Student: The site on this target, a YCII-related domain-containing protein from Chitinophaga, features an aspartate set in a loop between a tryptophan and a tyrosine. The binder is a nanobody, numbered sequentially rather than by an antibody scheme.

The target sequence is MQEFILLIWQDDTLLSDDQQQARSKQLSRWIRDLSQQQLFVTAHTFWDYGYTVTGEANRPLRNINPIRGNMQISGYMIVLAKSIQEATSLAKAYPGINFGAEVEVRELRRS

The starting nanobody is DVQLQASGGGSVQAGGSLRLSCVASQNLNRFKVLGWYRQVPGSQRERVALIAGDDTFYAGSVEGRFTISRDNAKNSIYLQMNNLKPEDSAVYYCRASGEFFYWGQGTQVTVSS

Here is the predicted structure of the unmutated complex.
């Protein structure tokens, strides 16, 4: 079993109040199901502010940089799978996809 | 069940100033992030300014010209807009974010050349 990070990108300007609540309930069920299969490691969501730090100009950029189409990194999850294909199958079942999320799947290096 | 009422929009000449206000139906301390967004017809809504605790964040296009603030006693969020440009013309929306986020209704800002 390898660890895979699921990076969640979301345009939450598209969601109604009811859609937010529905997403939250579906996410809770999805995490419970993964945990029962011992495939869930951790998840966190982010607030919609922060800083971007680069070597250019010798100062941090403020993190109110619009991402094209208002997609912003909104959280992550770490899951266990035997392959990236399995991790991608788990990500396809992530409920946020039905609410406009995009999921980037990456294998974690162990070093 | 949070309600936000935005006001203060209007028409001004380029270089002018406006102050937007947004009154919440509940105590602002229930929310982690408060902000102003804007939308031009046919485009997606964009972030303009955010306040989180003592920290403020601005879009690059408005930094130095706009100031977000809050008054907890009045349950109000403000956007002071100085040196307005025609490209600042949009419908402006306030938003409050806690466990969920809540939108105010828009207020129109129109800046003439």
């Amino acid at each position: 079993m390898q660890e895979f990070i699921l990076l969640i990108w979301q345009d939450d300007t598209l969601l109604s109040d009811d859609q937010q609540q529905a997403r939250s309930k579906q996410l809770s069920r999805w995490i419970r199901d993964l945990s029962q299969q011992q495939l869930f490691v951790t998840a966190h969501t982010f607030w919609d502010y922060g800083y971007t730090v680069t070597g250019e100009a010798n100062r941090p950029l403020r993190n109110i940089n619009p991402i094209r189409g208002n997609m912003q990194i909104s959280g992550y999850m770490i899951v266990l799978a035997k392959s990236i294909q399995e991790a991608t199958s788990l990500a396809k079942a992530y409920p946020g996809i039905n609410f406009g999320a995009e999921v980037e799947v990456r294998e974690l290096r162990r070093s | 069940d949070v309600q936000l009422q935005a006001s203060g929009g209007g028409s001004v000449q380029a270089g002018g100033s406006l102050r937007l206000s947004c009154v919440a139906s509940q105590n602002l301390n229930r929310f982690k992030v408060l902000g102003w967004y804007r939308q031009v017809p046919g485009s997606q809504r964009e972030r303009v300014a955010l306040i989180a605790g003592d920290d403020t964040f601005y879009a690059g296009s408005v930094e130095g010209r706009f100031t977000i603030s809050r008054d907890n006693a009045k349950n109000s969020i403000y956007l002071q807009m100085n040196n307005l440009k025609p490209e600042d013309s949009a419908v402006y929306y306030c938003r409050a974010s806690g466990e969920f986020f809540y939108w105010g209704q828009g207020t129109q800002v129109t800046v003439s050349s």

How do they meet?

Tutor: All structures and binding effects here are computed predictions, with no experimental measurement behind them. That aspartate is the target's Asp48, flanked by Trp47 and Tyr49. The nanobody's CDR1 and CDR2 lie against this loop, while CDR3 reaches the target's Asp12 and a helix bearing Asp17 and Gln20. Framework residues also take part.

Student: What does changing the binder's phenylalanine 101 to leucine do in CDR3?

Tutor: The variant scores level with the starting design, which stays. Leucine rests against the target's Asp12 and Gln20 just as phenylalanine does, and keeps the backbone hydrogen bond to Gln20. Those contacts apparently need no aromatic ring.

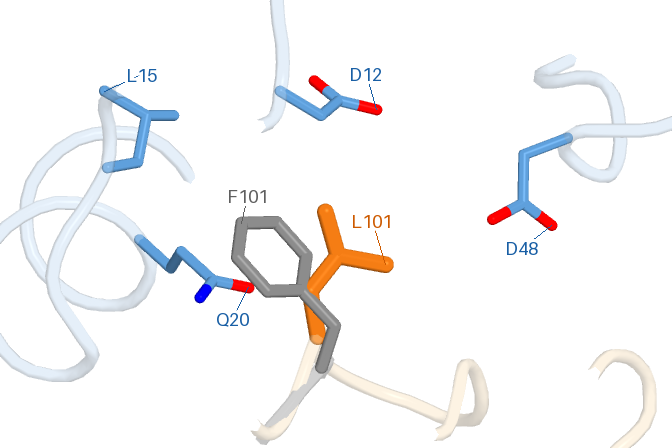
Phenylalanine 101 to leucine near the target's Asp12 and Gln20, with the old side chain gray, the new one orange and target residues blue. The close-ups each come from a single predicted structure, whose polar contacts are dashed; the text follows the consensus of the predictions, so the two can differ.

Student: And glycine 98 to glutamine, also in CDR3?

Tutor: It is predicted to be tolerated, without a gain, so it is not kept. Either residue only grazes the target's Trp47, suggesting that the added side chain finds little to do.

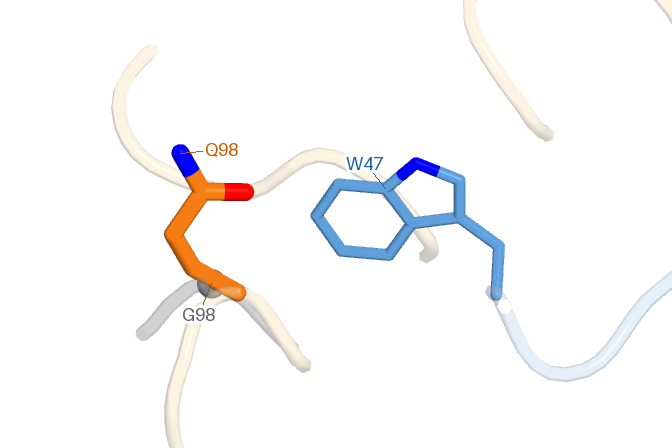
Glycine 98 to glutamine beside the target's Trp47.

Student: What about phenylalanine 57 to valine in CDR2, together with glycine 98 to proline?

Tutor: That variant scores far below the starting design. It has no reliable modelled pose, so its contacts are unknown. The original Phe57 lies against the target's Tyr49, Tyr51 and Ile64. Valine may be too short to cover them, or proline may distort CDR3; the pair cannot separate these possibilities.

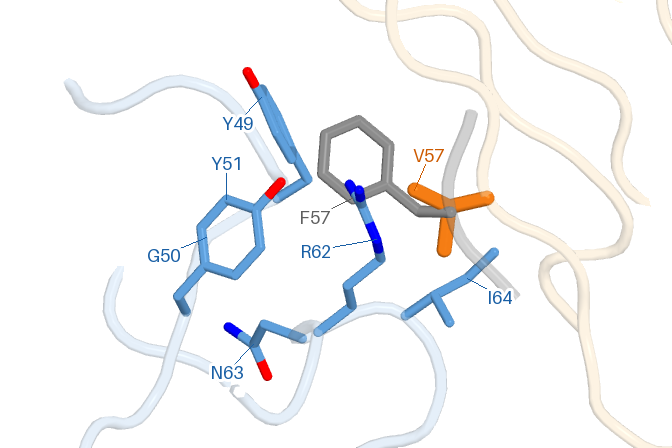
Phenylalanine 57 to valine near the target's Tyr49, Tyr51 and Ile64.

Student: Suppose we combine glycine 98 to valine with tyrosine 102 to asparagine, both in CDR3.

Tutor: Binding is predicted to be much worse, and again the complex cannot be placed with confidence. The substitutions remove a ring that rests on the target's Asp17 and put a branched side chain where glycine skirts its Trp47. Either could be responsible.

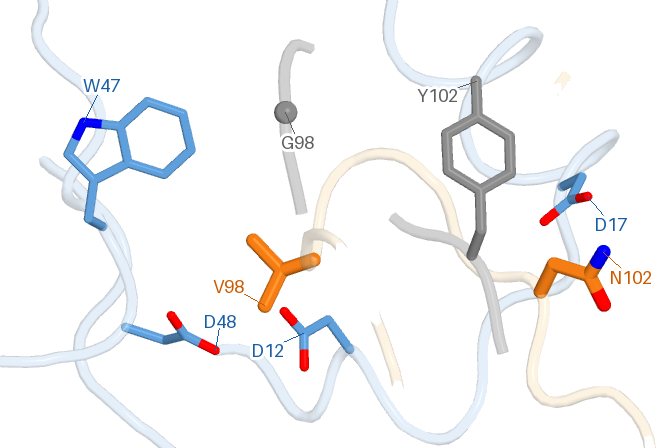
Glycine 98 to valine and tyrosine 102 to asparagine, overlaid on the earlier design's pose near the target's Asp17 and Trp47.

Student: How does glutamate 99 to aspartate fare in that loop?

Tutor: It scores about the same, and the starting design stands. Neither acid makes lasting contact with the target. A salt bridge from the binder's Glu63 to the target's Arg62 disappears at no evident cost.

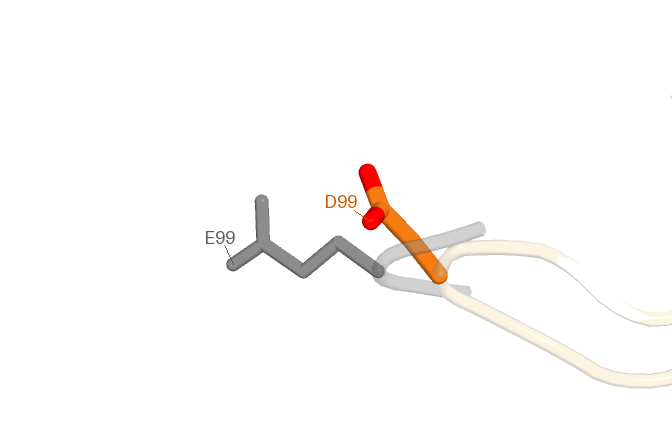
Glutamate 99 to aspartate, with no target residue close enough to be drawn.

Student: What happens with lysine 32 to arginine in CDR1, plus phenylalanine 101 to tyrosine?

Tutor: Together they are predicted to boost binding, making this the best design so far. Arg32 keeps lysine's contact with the target's Trp47 and adds a hydrogen bond to its Tyr49. Tyr101 retains the old contacts and gains hydrogen bonds to the target backbone at Asp12 and Leu15, presumably through its hydroxyl. The binder's Arg95 also bonds to the Asp12 backbone. Both substitutions carry forward, though neither can be credited alone.

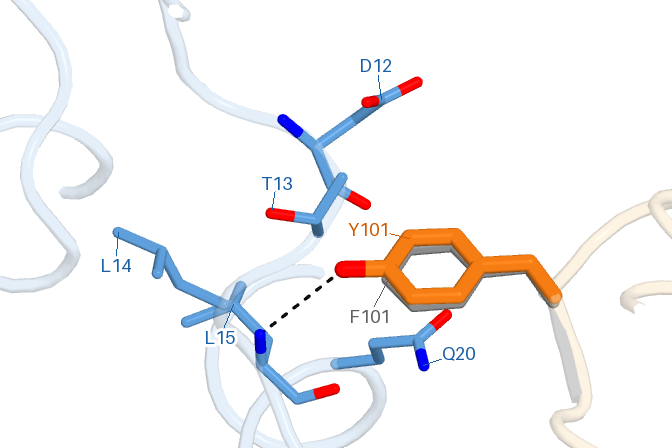
Phenylalanine 101 to tyrosine near the target's Asp12, Leu15 and Gln20.

Student: From there, what about tyrosine 101 to threonine?

Tutor: This is inferior by the score to the best design so far. Threonine still touches the target's Asp12 and keeps the backbone bond to Gln20, but loses the packing on Gln20 and the hydrogen bonds to Asp12 and Leu15. Its hydroxyl probably sits on too short a side chain to stand in for tyrosine's.

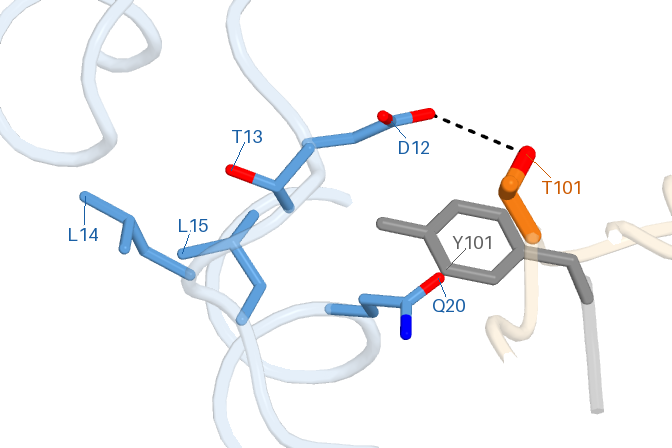
Tyrosine 101 to threonine near the target's Asp12, Leu15 and Gln20.

Student: And tyrosine 58 to aspartate, in CDR2?

Tutor: The score is essentially unchanged, and the substitution is left behind. Both residues merely brush the target's Ile64. Curiously, the binder's Tyr101 loses its hydrogen bonds to the target's Asp12 and Leu15 in this model, so individual modelled bonds deserve some caution as explanations.

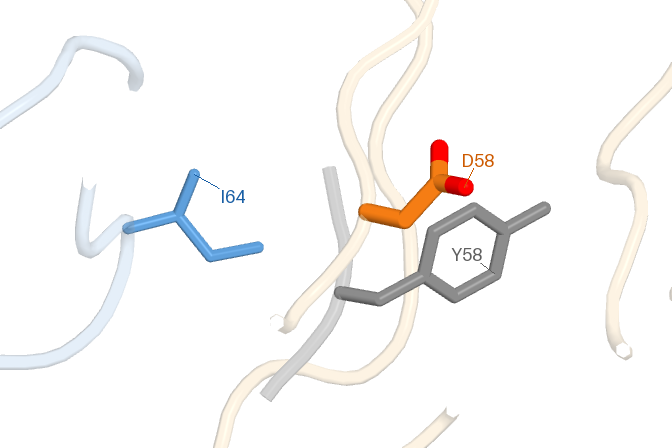
Tyrosine 58 to aspartate beside the target's Ile64.

Student: What comes of phenylalanine 57 to arginine with tyrosine 101 to serine?

Tutor: The pair is predicted to be very damaging, and no trustworthy pose emerges. Phe57 covers the target's Tyr49, Tyr51 and Arg62 in the best design so far, so arginine might meet a like charge. Serine, meanwhile, lacks tyrosine's reach toward the target's Leu15. The blame cannot be divided.

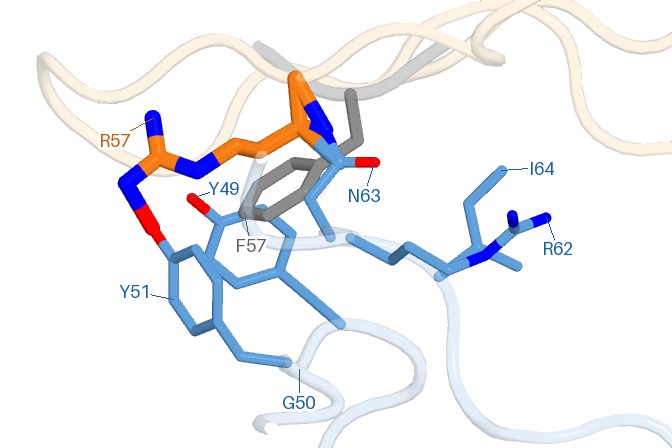
Phenylalanine 57 to arginine near the target's Tyr49, Tyr51 and Arg62.

Student: How about tyrosine 102 to arginine?

Tutor: It scores on a par with the best design so far and is not adopted. Tyrosine only just reaches the target's Asp17 in that design, whereas arginine lies against it and forms a salt bridge. Perhaps water competes for these charges, leaving little net benefit.

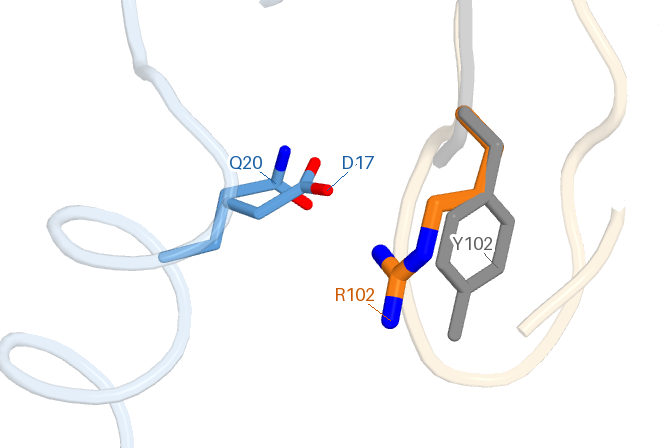
Tyrosine 102 to arginine near the target's Asp17 and Gln20.

Student: What does serine 97 to phenylalanine do in CDR3?

Tutor: It is predicted to diminish binding sharply. Serine makes only glancing contact with the target's Trp47 and Asp48. Phenylalanine presses against Asp48, and the binder's Arg47 and Arg95 lose their salt bridges to the target's Asp12. A nonpolar ring may shield the Asp48 carboxylate from water without offering it a partner.

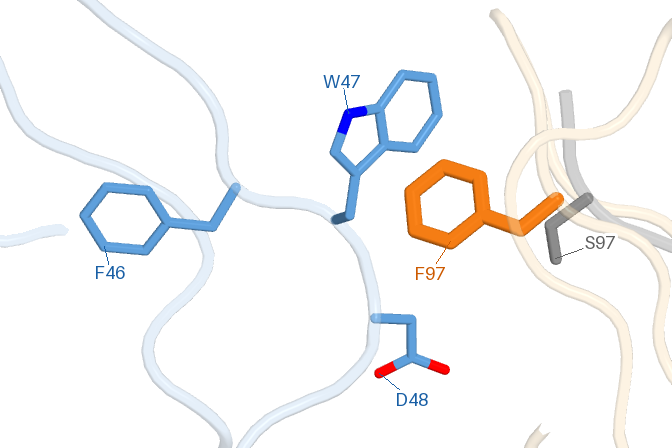
Serine 97 to phenylalanine beside the target's Trp47 and Asp48.

Student: And serine 97 to isoleucine?

Tutor: This variant scores well below the best design so far, another large drop. Isoleucine sits against the target's Trp47 and Asp48, and the binder's Arg47 gains a salt bridge to Asp48, yet these do not compensate. Nonpolar bulk beside the acid again seems the likely trouble.

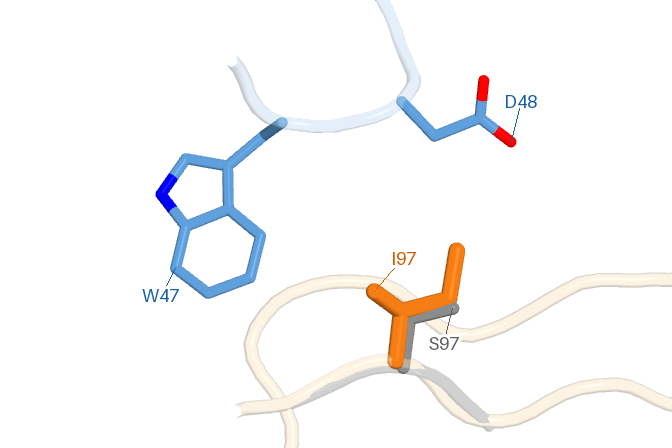
Serine 97 to isoleucine beside the target's Trp47 and Asp48.

Student: What about serine 97 to arginine?

Tutor: Arginine is predicted to be advantageous, and this becomes the best design so far. It lies along the target's Trp47 and Asp48 and forms salt bridges with both Asp12 and Asp48. Since arginine is also large, size alone cannot explain the phenylalanine and isoleucine results. The position seems to suit a flexible chain that delivers positive charge to the acids.

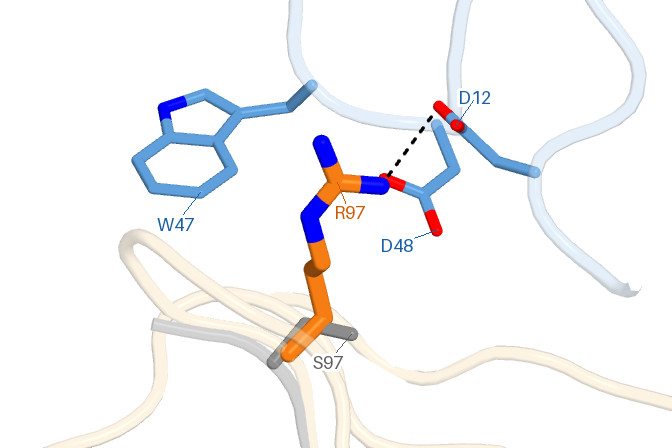
Serine 97 to arginine among the target's Asp12, Trp47 and Asp48.

Student: In CDR1, how do arginine 32 to methionine and valine 33 to isoleucine fare together?

Tutor: The variant is predicted to bind worse than the best design so far. Met32 still rests on the target's Trp47 but lacks arginine's hydrogen bond to Tyr49. Ile33 touches Trp47 and Tyr49, as valine does. The lost bond or charge could matter, but so could isoleucine's extra bulk.

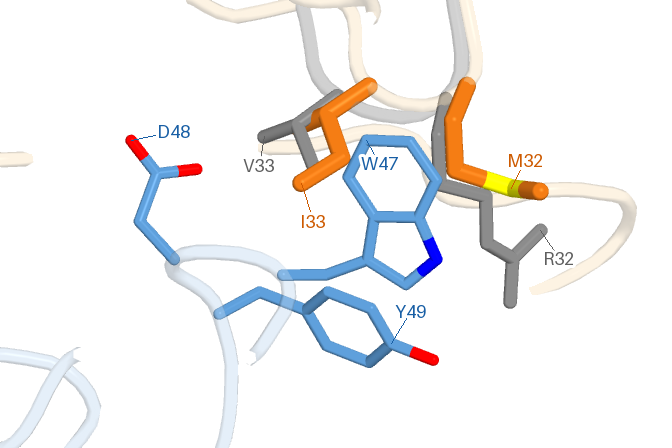
Arginine 32 to methionine and valine 33 to isoleucine near the target's Trp47, Asp48 and Tyr49.

Student: What follows from leucine 50 to glycine, in CDR2?

Tutor: It is superior by the score and takes over as the best design so far. Leucine rests on the target's Asp48, while glycine has no persistent contact. The binder's Arg47 now hydrogen bonds to the Asp48 backbone. Removing a nonpolar side chain may relieve the acid and make room for that bond, although the same bond appears in the previous, lower-scoring variant.

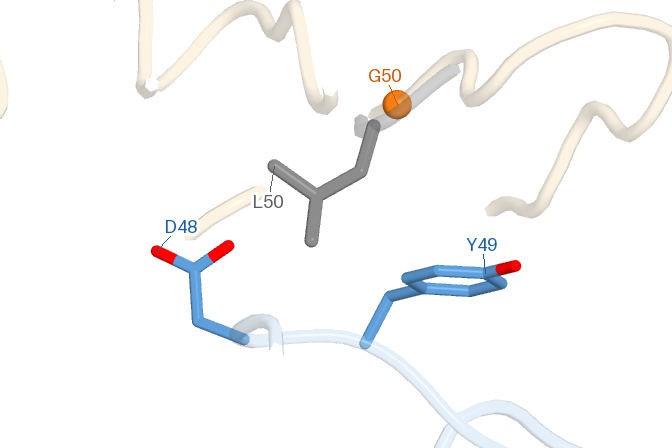
Leucine 50 to glycine near the target's Asp48 and Tyr49.

Student: And phenylalanine 57 to aspartate on its own?

Tutor: That is predicted to be severely damaging, with no dependable pose. Phenylalanine lies against the target's Tyr49 and Asn63, and a short, charged side chain probably cannot replace that broad surface. This time the loss can be traced to position 57, which fits the earlier pairs that remove this ring.

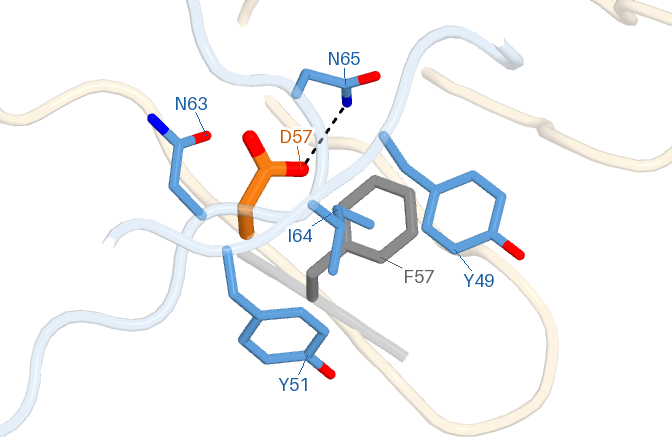
Phenylalanine 57 to aspartate near the target's Tyr49, Tyr51 and Asn63.

Student: What about glycine 98 to serine with tyrosine 101 to phenylalanine?

Tutor: The combination scores below the best design so far. Serine, like glycine, hardly meets the target's Trp47. Phe101 keeps its contacts with the target's Asp12 and Gln20 but loses Thr13 and the hydrogen bond to Leu15, and the binder's Arg95 lets go of the Asp12 backbone. The missing hydroxyl is a plausible cause, though serine may contribute.

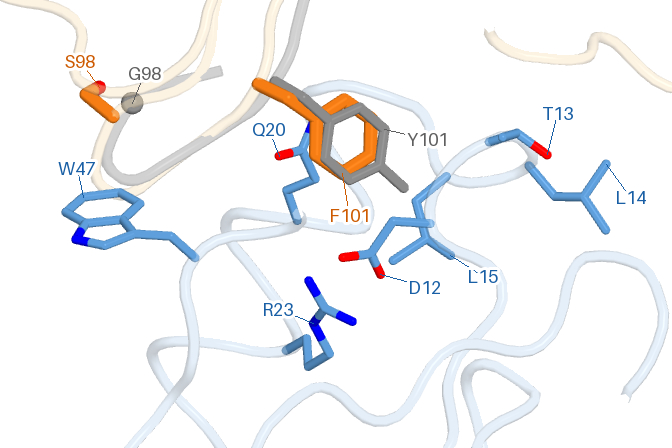
Glycine 98 to serine and tyrosine 101 to phenylalanine near the target's Asp12, Leu15, Gln20 and Trp47.

Student: How does arginine 95 to tyrosine do, at the base of CDR3?

Tutor: Predicted binding is far worse. Arginine forms a salt bridge with the target's Asp48 and a hydrogen bond to its Asp12 backbone. Tyrosine touches and hydrogen bonds to Asp48, but supplies neither the charge nor the link to Asp12. A neutral donor seems a poor substitute between these acids.

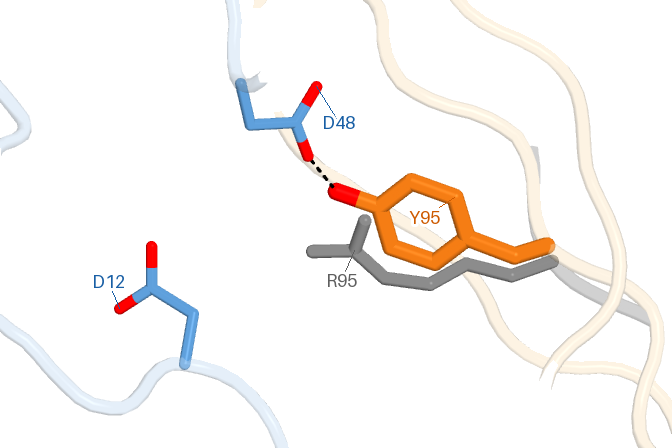
Arginine 95 to tyrosine near the target's Asp12 and Asp48.

Student: And tyrosine 101 to methionine?

Tutor: By the score it is greatly inferior to the best design so far. Methionine keeps the contacts with the target's Asp12 and Gln20 but loses Thr13 and the bond to Leu15, and the binder's Arg95 again releases the Asp12 backbone. These are the same losses as with phenylalanine, so they do not explain why this drop is larger.

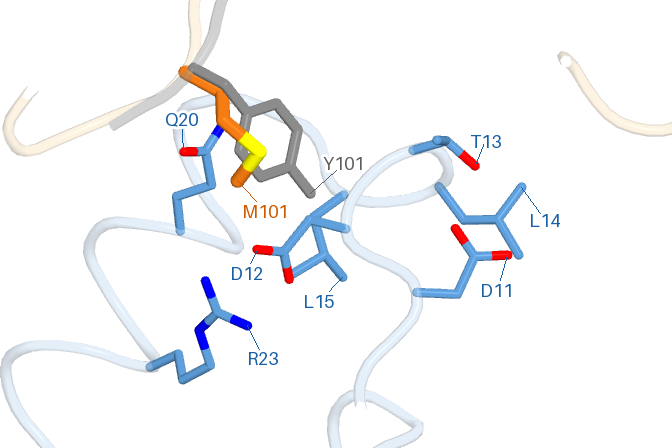
Tyrosine 101 to methionine near the target's Asp12, Thr13, Leu15 and Gln20.

Student: Which design comes out best overall?

Tutor: The one carrying lysine 32 to arginine, leucine 50 to glycine, serine 97 to arginine and phenylalanine 101 to tyrosine. It scores far above the start, and its interface is predicted with confidence.

Its sequence is DVQLQASGGGSVQAGGSLRLSCVASQNLNRFRVLGWYRQVPGSQRERVAGIAGDDTFYAGSVEGRFTISRDNAKNSIYLQMNNLKPEDSAVYYCRARGEFYYWGQGTQVTVSS

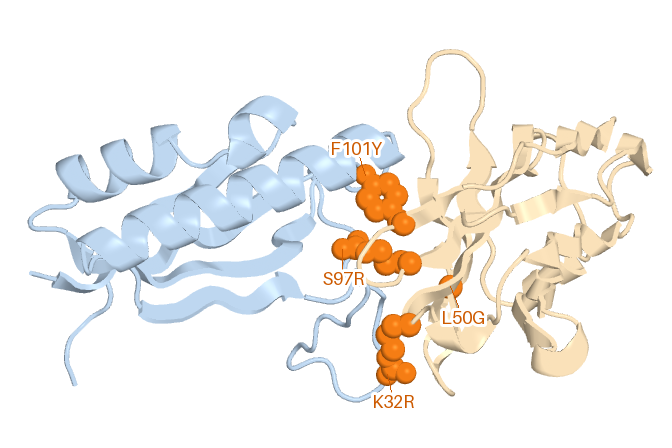
The final complex, with the target pale blue, the binder pale orange and the side chains that differ from the start as orange spheres.

Student: So what does this target want from a binder?

Tutor: The predictions favor positive charge facing the target's Asp12 and Asp48, supplied by arginines at binder positions 95 and 97. They favor tyrosine at 101, long enough to pack on the target's Gln20 and hydrogen bond to its Leu15 backbone, and phenylalanine at 57 against the target's Tyr49. Glycine is preferred to leucine at 50, beside the target's Asp48. Arg32 rests on the target's Trp47, though its own contribution is never isolated. The binder's Val33, Ala52, Phe100 and Trp103 add packing, but none is varied alone.

The single substitutions at binder positions 58, 98, 99 and 102 make little predicted difference, even with a new salt bridge. The predictions argue against nonpolar bulk beside the target's Asp48, against giving up the charge at binder position 95, and against replacing the rings at 57 and 101 with short polar side chains or, at 101, with methionine.